# A nanobody on the helical face of a DUF465 protein

The target was a DUF465 domain-containing protein from Rickettsiales, possibly a single domain of it. The nanobody covered an acidic helix, a largely basic and hydrophobic helix, and the loop between them.

Target sequence: MSMSYIPPKDMHLDELKQEHSDLNELIDDSEKNKNLSEFTIQKLKKRKLFLKDKISNLSTKLYPDIIA

Starting nanobody: QVQLQESGGGLVQAGGSLRLSCAASGSISSFNYMDWDRQAPGKQRELVATINSYGSTNYADSVKGRFTISRDNAKNTVYLQMNSLKPEDTAVYYCNALERRSRYDNIEYWGQGTQVTVSS

Predicted starting complex, target first:
């Protein structure tokens, strides 16, 4: 993996938060407009849950006083 | 319009390995997600592995630790490395992708599938 360096401040965390925000928007828009298959929507929802857990875990490592 | 073509399937003994490839006819750098799904006879299609444009992955619980998804944007190809194969991994494996061209313009791409058969 070419991404072994993680900057000391939140660059990777910001990317995860952006993806989570983008997934929220995509899922909401697709449910309203029905422009993606149900199987695809379910896959996106699973990834959204995965991201929520990953964001929480990374936030704890980078900013422990913020989480506590 | 980009087309996806899977390859690398076949017959393998339990405990063996296979590497599936999904070649795109154009650039995959704009694909927000590329996935491997599978469908066994008489069963519903299920997600196996997914990778986003930054290389972040997620896997079905049944394949964690045994399967690895990766992408090579220079070759416009996504791979599924399948290790420690079990008979229950027998299925047709499908490559697919999701491209978000704009907030309201999303495109799904679907491959035709490749058969994987794991003998006991």

Numbering runs sequentially along each chain, without an antibody scheme. All structures and binding outcomes here were predicted by computer, not measured.

Each mutant was made from the template, the best design so far, and compared with it. Substituted residues belong to the binder, and the partners they contact belong to the target.

## The Lys43 helix and its neighbors

The first mutant combined Asn58Ile in CDR2 with Asn96Gln in CDR3. Asn58 had packed on target Phe50, and Asn96 had hydrogen-bonded to target Lys43. In the prediction, this looked like a wash. Ile58 added packing on Arg47 and the longer Gln96 also reached Thr40, but neither addition brought an evident benefit, and the template stayed.

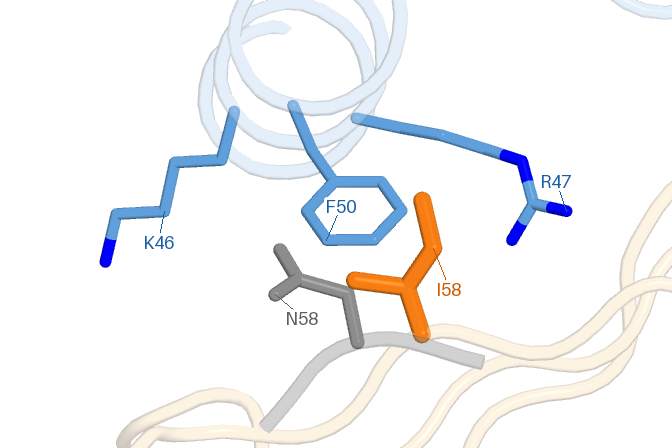
Asn58Ile near target Arg47 and Phe50, with the old side chain gray, the new one orange and target residues blue. Each close-up shows one of several predicted models, with close polar atoms joined by dashes; only those that persist from model to model count as bonds in the text.

Asn96Tyr came with Arg100Asn. Asn96 had bonded to Lys43, while Arg100 had paired with Glu25, packed on Leu26 and bonded to the Asp22 backbone. Predicted affinity was essentially unchanged. Tyr96 bonded to and packed on Thr40, whereas Asn100 only grazed Leu26. Either the arginine was dispensable or the tyrosine compensated.

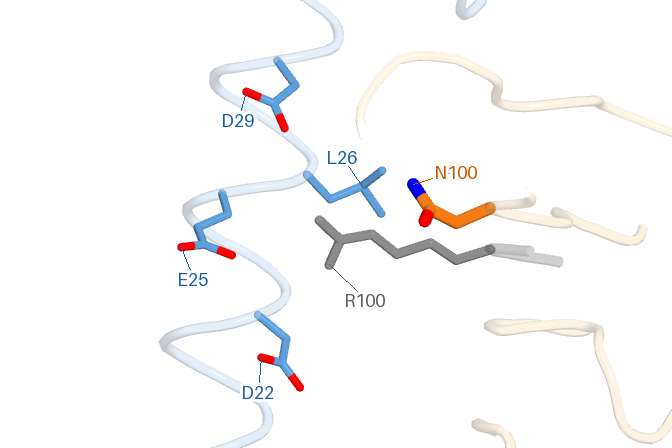
Arg100Asn beside target Asp22, Glu25 and Leu26.

Tyr33Gln and Asp35Ser altered CDR1. Tyr33 had hydrogen-bonded to Glu19 and packed on it, Leu23, Leu44 and Arg47, and Asp35 had formed a salt bridge with Lys43. According to the prediction, this mutant bound worse than the template. It had no reliable pose, so the cost of losing the ring and the charge could only be inferred.

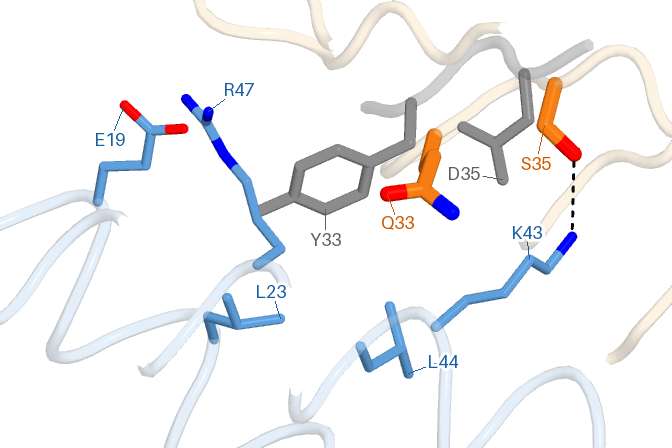
Tyr33Gln and Asp35Ser with target Glu19, Leu23, Lys43, Leu44 and Arg47.

Asn58Phe changed the neighbor of Phe50, and Glu108His changed a residue that had packed on Leu36 and Thr40 and bonded to Ser37 and Thr40. Computed binding was judged worse. Phe58 packed on Lys46 and Phe50, but His108 kept only Thr40. A carboxylate may be better suited to the hydroxyl and backbone groups where this helix begins.

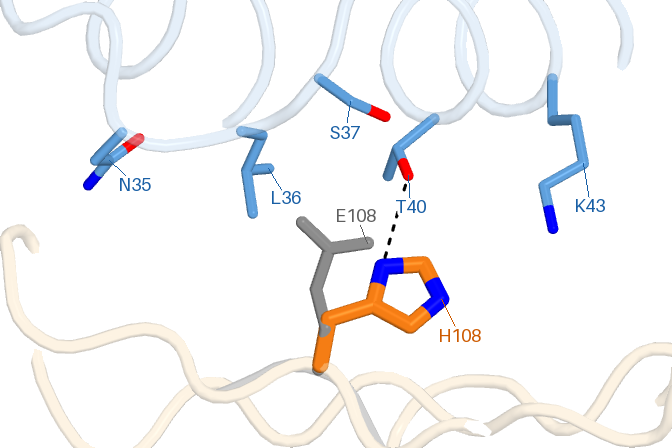
Glu108His near target Leu36, Ser37 and Thr40.

## Lys43 and the acidic helix

Asp35Ala removed a salt bridge to Lys43, and Tyr104Lys replaced a ring lying against Asp29. Carrying both, the nanobody was predicted to be a far weaker binder. Its placement was uncertain. Lysine might seem a natural partner for Asp29, but any benefit was evidently outweighed.

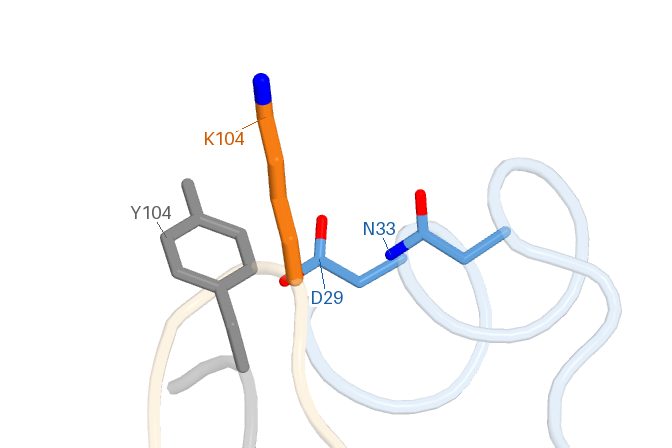
Tyr104Lys beside target Asp29 and Asn33.

Asp35Ala was next paired with Arg103Met, which replaced a residue salt-bridged to Glu25 and Asp29. The modelled result looked like a long step backward. No dependable pose emerged, plausibly because charge pairing with both helices had been reduced at once.

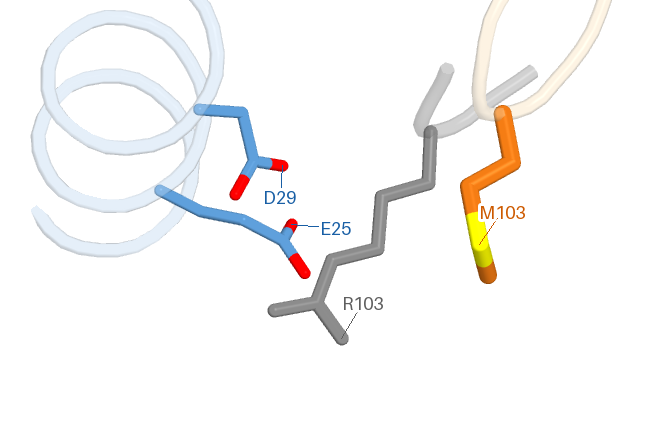
Arg103Met laid onto the template's pose, near target Glu25 and Asp29.

Asp35Glu lengthened the acid facing Lys43, while Leu98Pro replaced a side chain packed on Leu36 and Leu44. The mutant showed a large loss in predicted affinity and could not be placed confidently. Proline may have distorted CDR3, or glutamate may have been too long despite its matching charge.

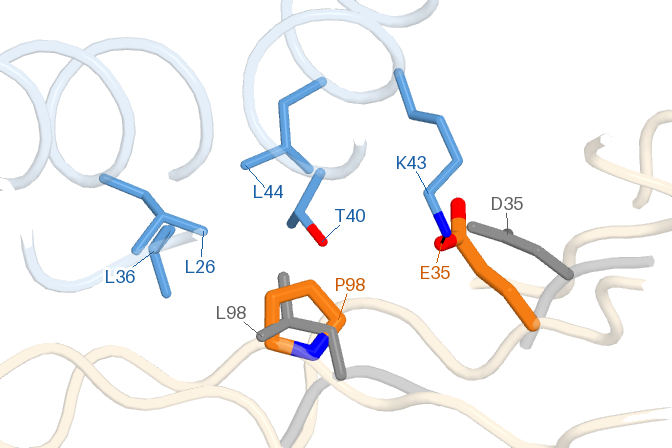
Leu98Pro and Asp35Glu with target Leu36, Lys43 and Leu44.

## Around Glu19 and Arg47

Asn52Met replaced a hydrogen-bonding partner of Glu19, and Arg103Met again removed the bridges to Glu25 and Asp29. The prediction had this mutant binding worse than the template. Met52 packed on Glu19, Arg47 and Phe50, while Met103 only brushed the acids. Binder Tyr33 also lost its bond to Glu19. New contacts, including a bridge from binder Asp35 to Arg47, apparently did not repay these polar losses.

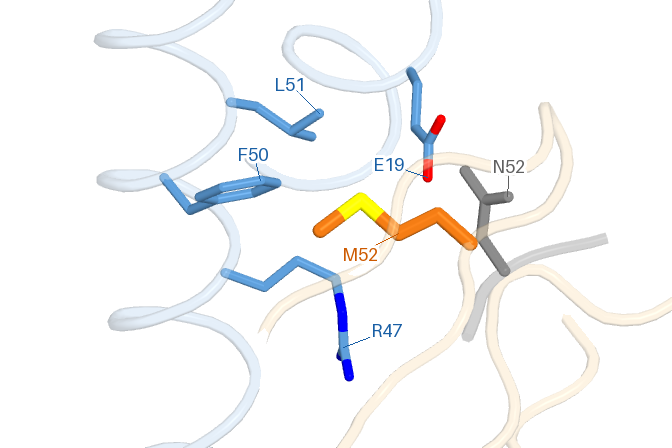
Asn52Met among target Glu19, Arg47 and Phe50.

Thr50Asp changed a residue that had scarcely reached Arg47, and Arg103Gly removed the side chain serving Glu25 and Asp29. Binding was computed to be weaker. Asp50 did form a salt bridge with Arg47, but Gly103 made no lasting contact. The lost positive charge, or a looser loop, may have cost more than the new bridge supplied.

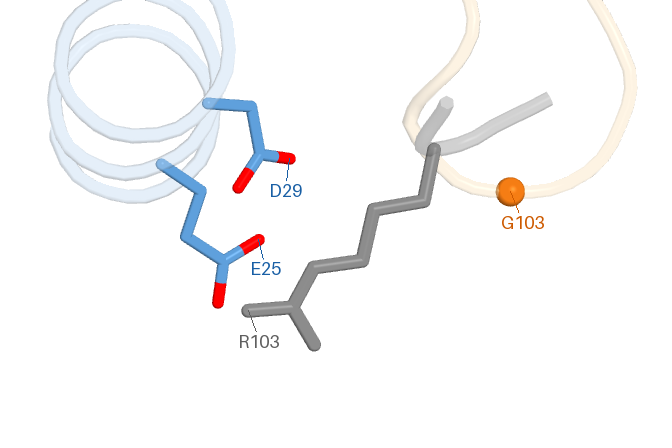
Arg103Gly opposite target Glu25 and Asp29.

Tyr33Asp and Asn52Val replaced the residues hydrogen-bonded to Glu19, including the ring packed on Leu23, Leu44 and Arg47. With these, the nanobody was expected to be a weaker binder. The pose was unresolved, but aspartate could have repelled Glu19, and valine has no side-chain donor to offer it.

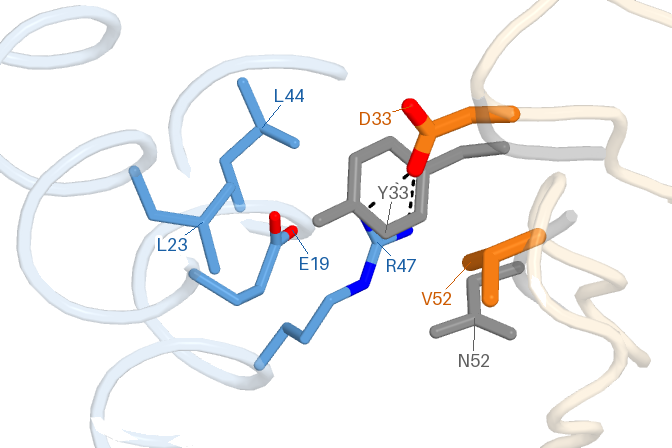
Tyr33Asp and Asn52Val with target Glu19, Leu23, Leu44 and Arg47.

Tyr33Arg replaced the same ring, and Thr50Met enlarged the residue at the fringe of Arg47. This looked like a major setback in the prediction, and no trustworthy pose was found. Arginine could in principle pair with Glu19, but it probably suited the nearby leucines and Arg47 poorly.

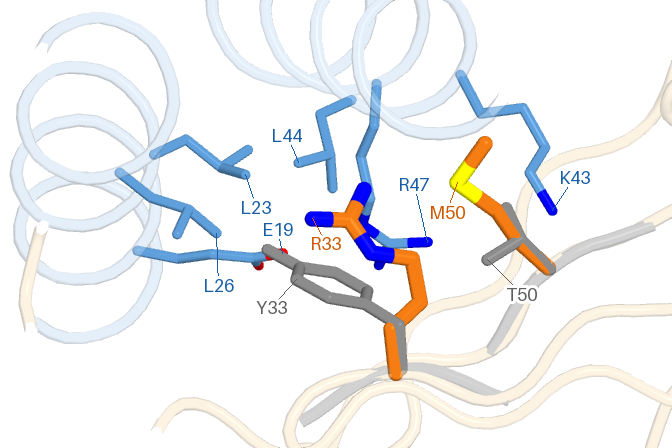
Tyr33Arg and Thr50Met laid onto the template's pose, near target Glu19, Leu23, Leu44 and Arg47.

## CDR3 along the acidic helix and connecting loop

Arg103Lys exchanged the base bridging Glu25 and Asp29, and Asp105Ser changed a residue with no persistent contact. The mutant showed a gain in predicted affinity and became the template. Lys103 packed on and bridged Asp29, while Ser105 lightly touched Asn35. Lysine may have fitted better, or removing an acid near an acidic helix may have helped; the two effects were not separated.

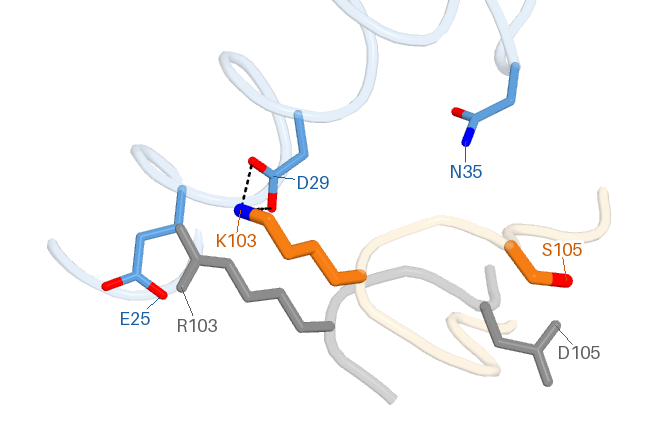
Arg103Lys and Asp105Ser near target Glu25, Asp29 and Asn35.

On this template, Asp35Gly removed the side chain paired with Lys43, and Leu98Ile reshaped the one packed on Leu36 and Leu44. According to the prediction, binding was far worse. Ile98 kept its partners and added Leu26 and Thr40, but Gly35 lost touch with the target, and binder Tyr33 shifted off Arg47. The missing salt bridge was the likelier cause, since every mutant that altered Asp35 fared poorly.

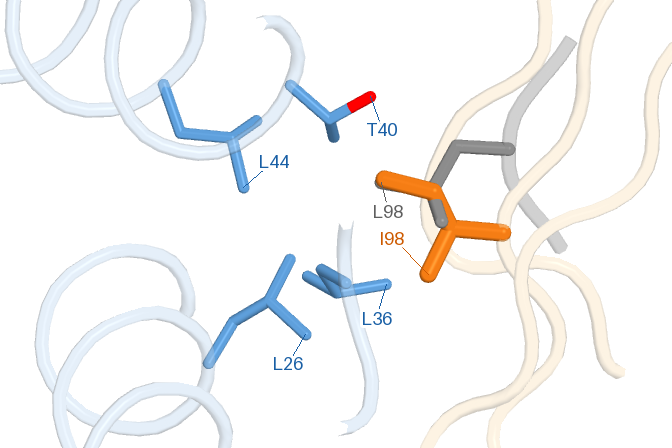
Leu98Ile among target Leu26, Leu36, Thr40 and Leu44.

Lys103Arg restored the original residue facing Asp29, and Tyr104Pro replaced one whose backbone now hydrogen-bonded to Asn35. Modelled binding was judged worse. Neither new residue held a steady contact, and binder Asn106 lost Asn35 and Leu36. Because arginine had reached the acids in the starting design, proline probably bent the loop away.

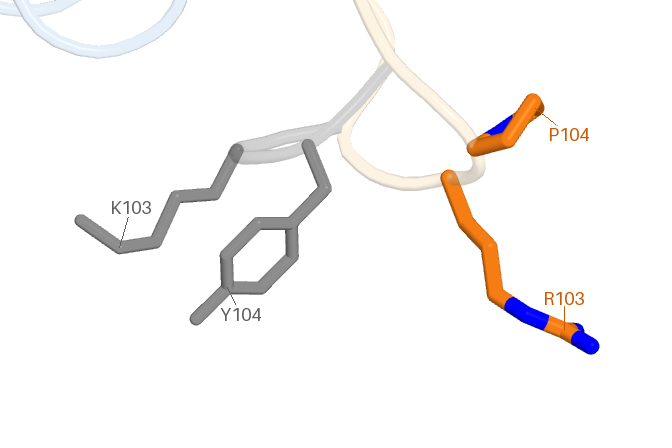
Lys103Arg and Tyr104Pro, with the template laid onto the mutant's pose.

## Phe50, Thr40 and the central face

Tyr54Ser changed a CDR2 residue without stable contacts, and Asn58Ser shortened the one packed on Phe50. Carrying these, the nanobody was predicted to be a stronger binder, and it became the template. Ser54 stayed clear of the target, while Ser58 kept Phe50 and gained a hydrogen bond to Arg47. That bond, unavailable to the isoleucine and phenylalanine side chains tried earlier, may explain the gain, although Ser54 could have contributed indirectly.

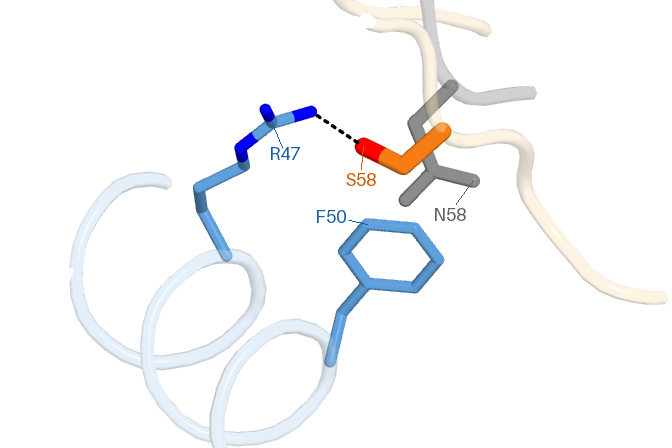
Asn58Ser beside target Arg47 and Phe50.

Thr50Gln lengthened the residue just reaching Arg47, and Glu108Arg reversed the charge at Leu36, Ser37 and Thr40. In the model, this looked like a severe step backward, with no convincing pose. Arginine could not accept hydrogen bonds as glutamate had, and its charge probably suited the start of the helix poorly.

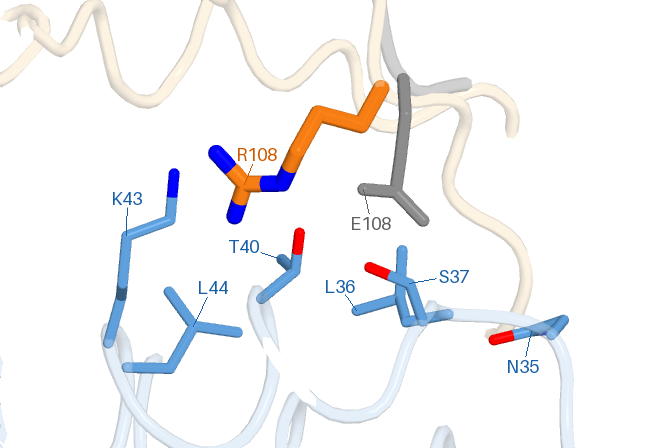
Glu108Arg laid onto the template's pose, near target Leu36, Ser37 and Thr40.

Asn96Phe replaced the amide bonded to Lys43, and Ser105Leu changed a residue at the edge of Asn35. Predicted affinity rose, and this mutant became the template. Phe96 packed on Thr40 and Lys43, binder Asp37 gained packing on Lys43, and Leu105 remained peripheral. The ring plausibly covered the lysine's hydrocarbon stem while the binder's aspartates held its charge. Tyrosine had brought no gain here, but it had accompanied a different substitution.

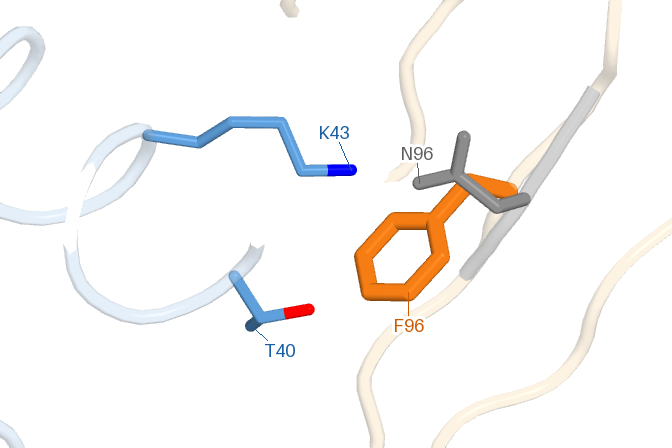
Asn96Phe against target Thr40 and Lys43.

Tyr33Val replaced the ring spanning Glu19, Leu23, Leu44 and Arg47, and Tyr104Thr changed the residue packed on Asn33 and backbone-bonded to Asn35. The prediction placed binding far below the template's. Thr104 preserved those contacts, whereas Val33 made no lasting ones. This pointed to the loss of Tyr33, valine presumably being too short to reach across the helices.

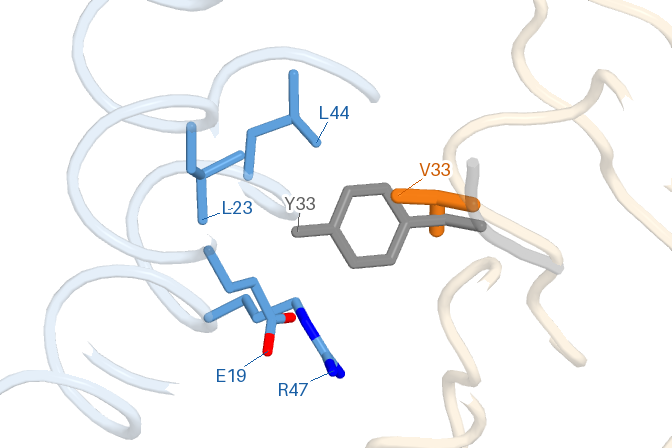
Tyr33Val facing target Glu19, Leu23, Leu44 and Arg47.

## What the target wants from a binder

The best design carried Tyr54Ser, Asn58Ser, Asn96Phe, Arg103Lys and Asp105Leu, the last by way of serine. It was predicted to bind far better than the starting nanobody, with a confidently modelled interface.

Final nanobody: QVQLQESGGGLVQAGGSLRLSCAASGSISSFNYMDWDRQAPGKQRELVATINSSGSTSYADSVKGRFTISRDNAKNTVYLQMNSLKPEDTAVYYCFALERRSKYLNIEYWGQGTQVTVSS

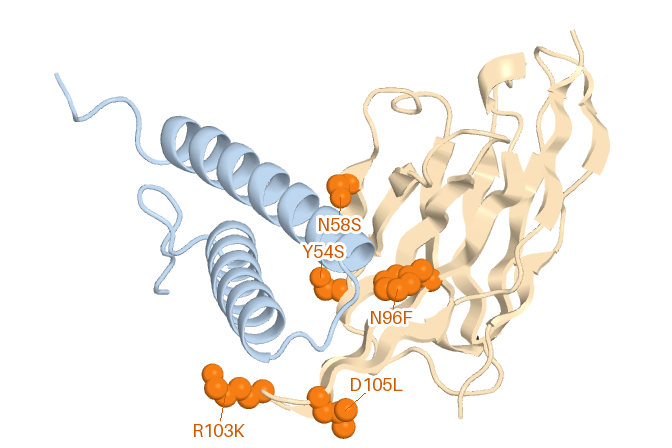
The final complex, with the target pale blue, the binder pale orange and side chains that differ from the start as orange spheres.

The predictions favored a core of binder Tyr33, bonding to target Glu19 while covering the nearby leucines, and binder Asp35 and Asp37, both paired with target Lys43. Binder Leu98 supplied hydrophobic packing on Leu36 and Leu44, and Glu108 a carboxylate for Ser37 and Thr40. Framework Arg45 and Trp110 packed on target Phe39, though they were never varied.

Around this core, the favored binder had a hydrogen-bonding residue at 52 for Glu19, a small hydroxyl at 58 for Arg47, a phenyl ring at 96 over Thr40 and Lys43, and lysine at 103 for Asp29. Because substitutions came in pairs, each preference remains an inference.

The predictions argued against replacing binder Tyr33, Asp35 or Glu108, removing the positive charge at 103, or placing proline at 98 or 104. Extra packing or a new salt bridge did not improve predicted binding when those polar interactions were given up.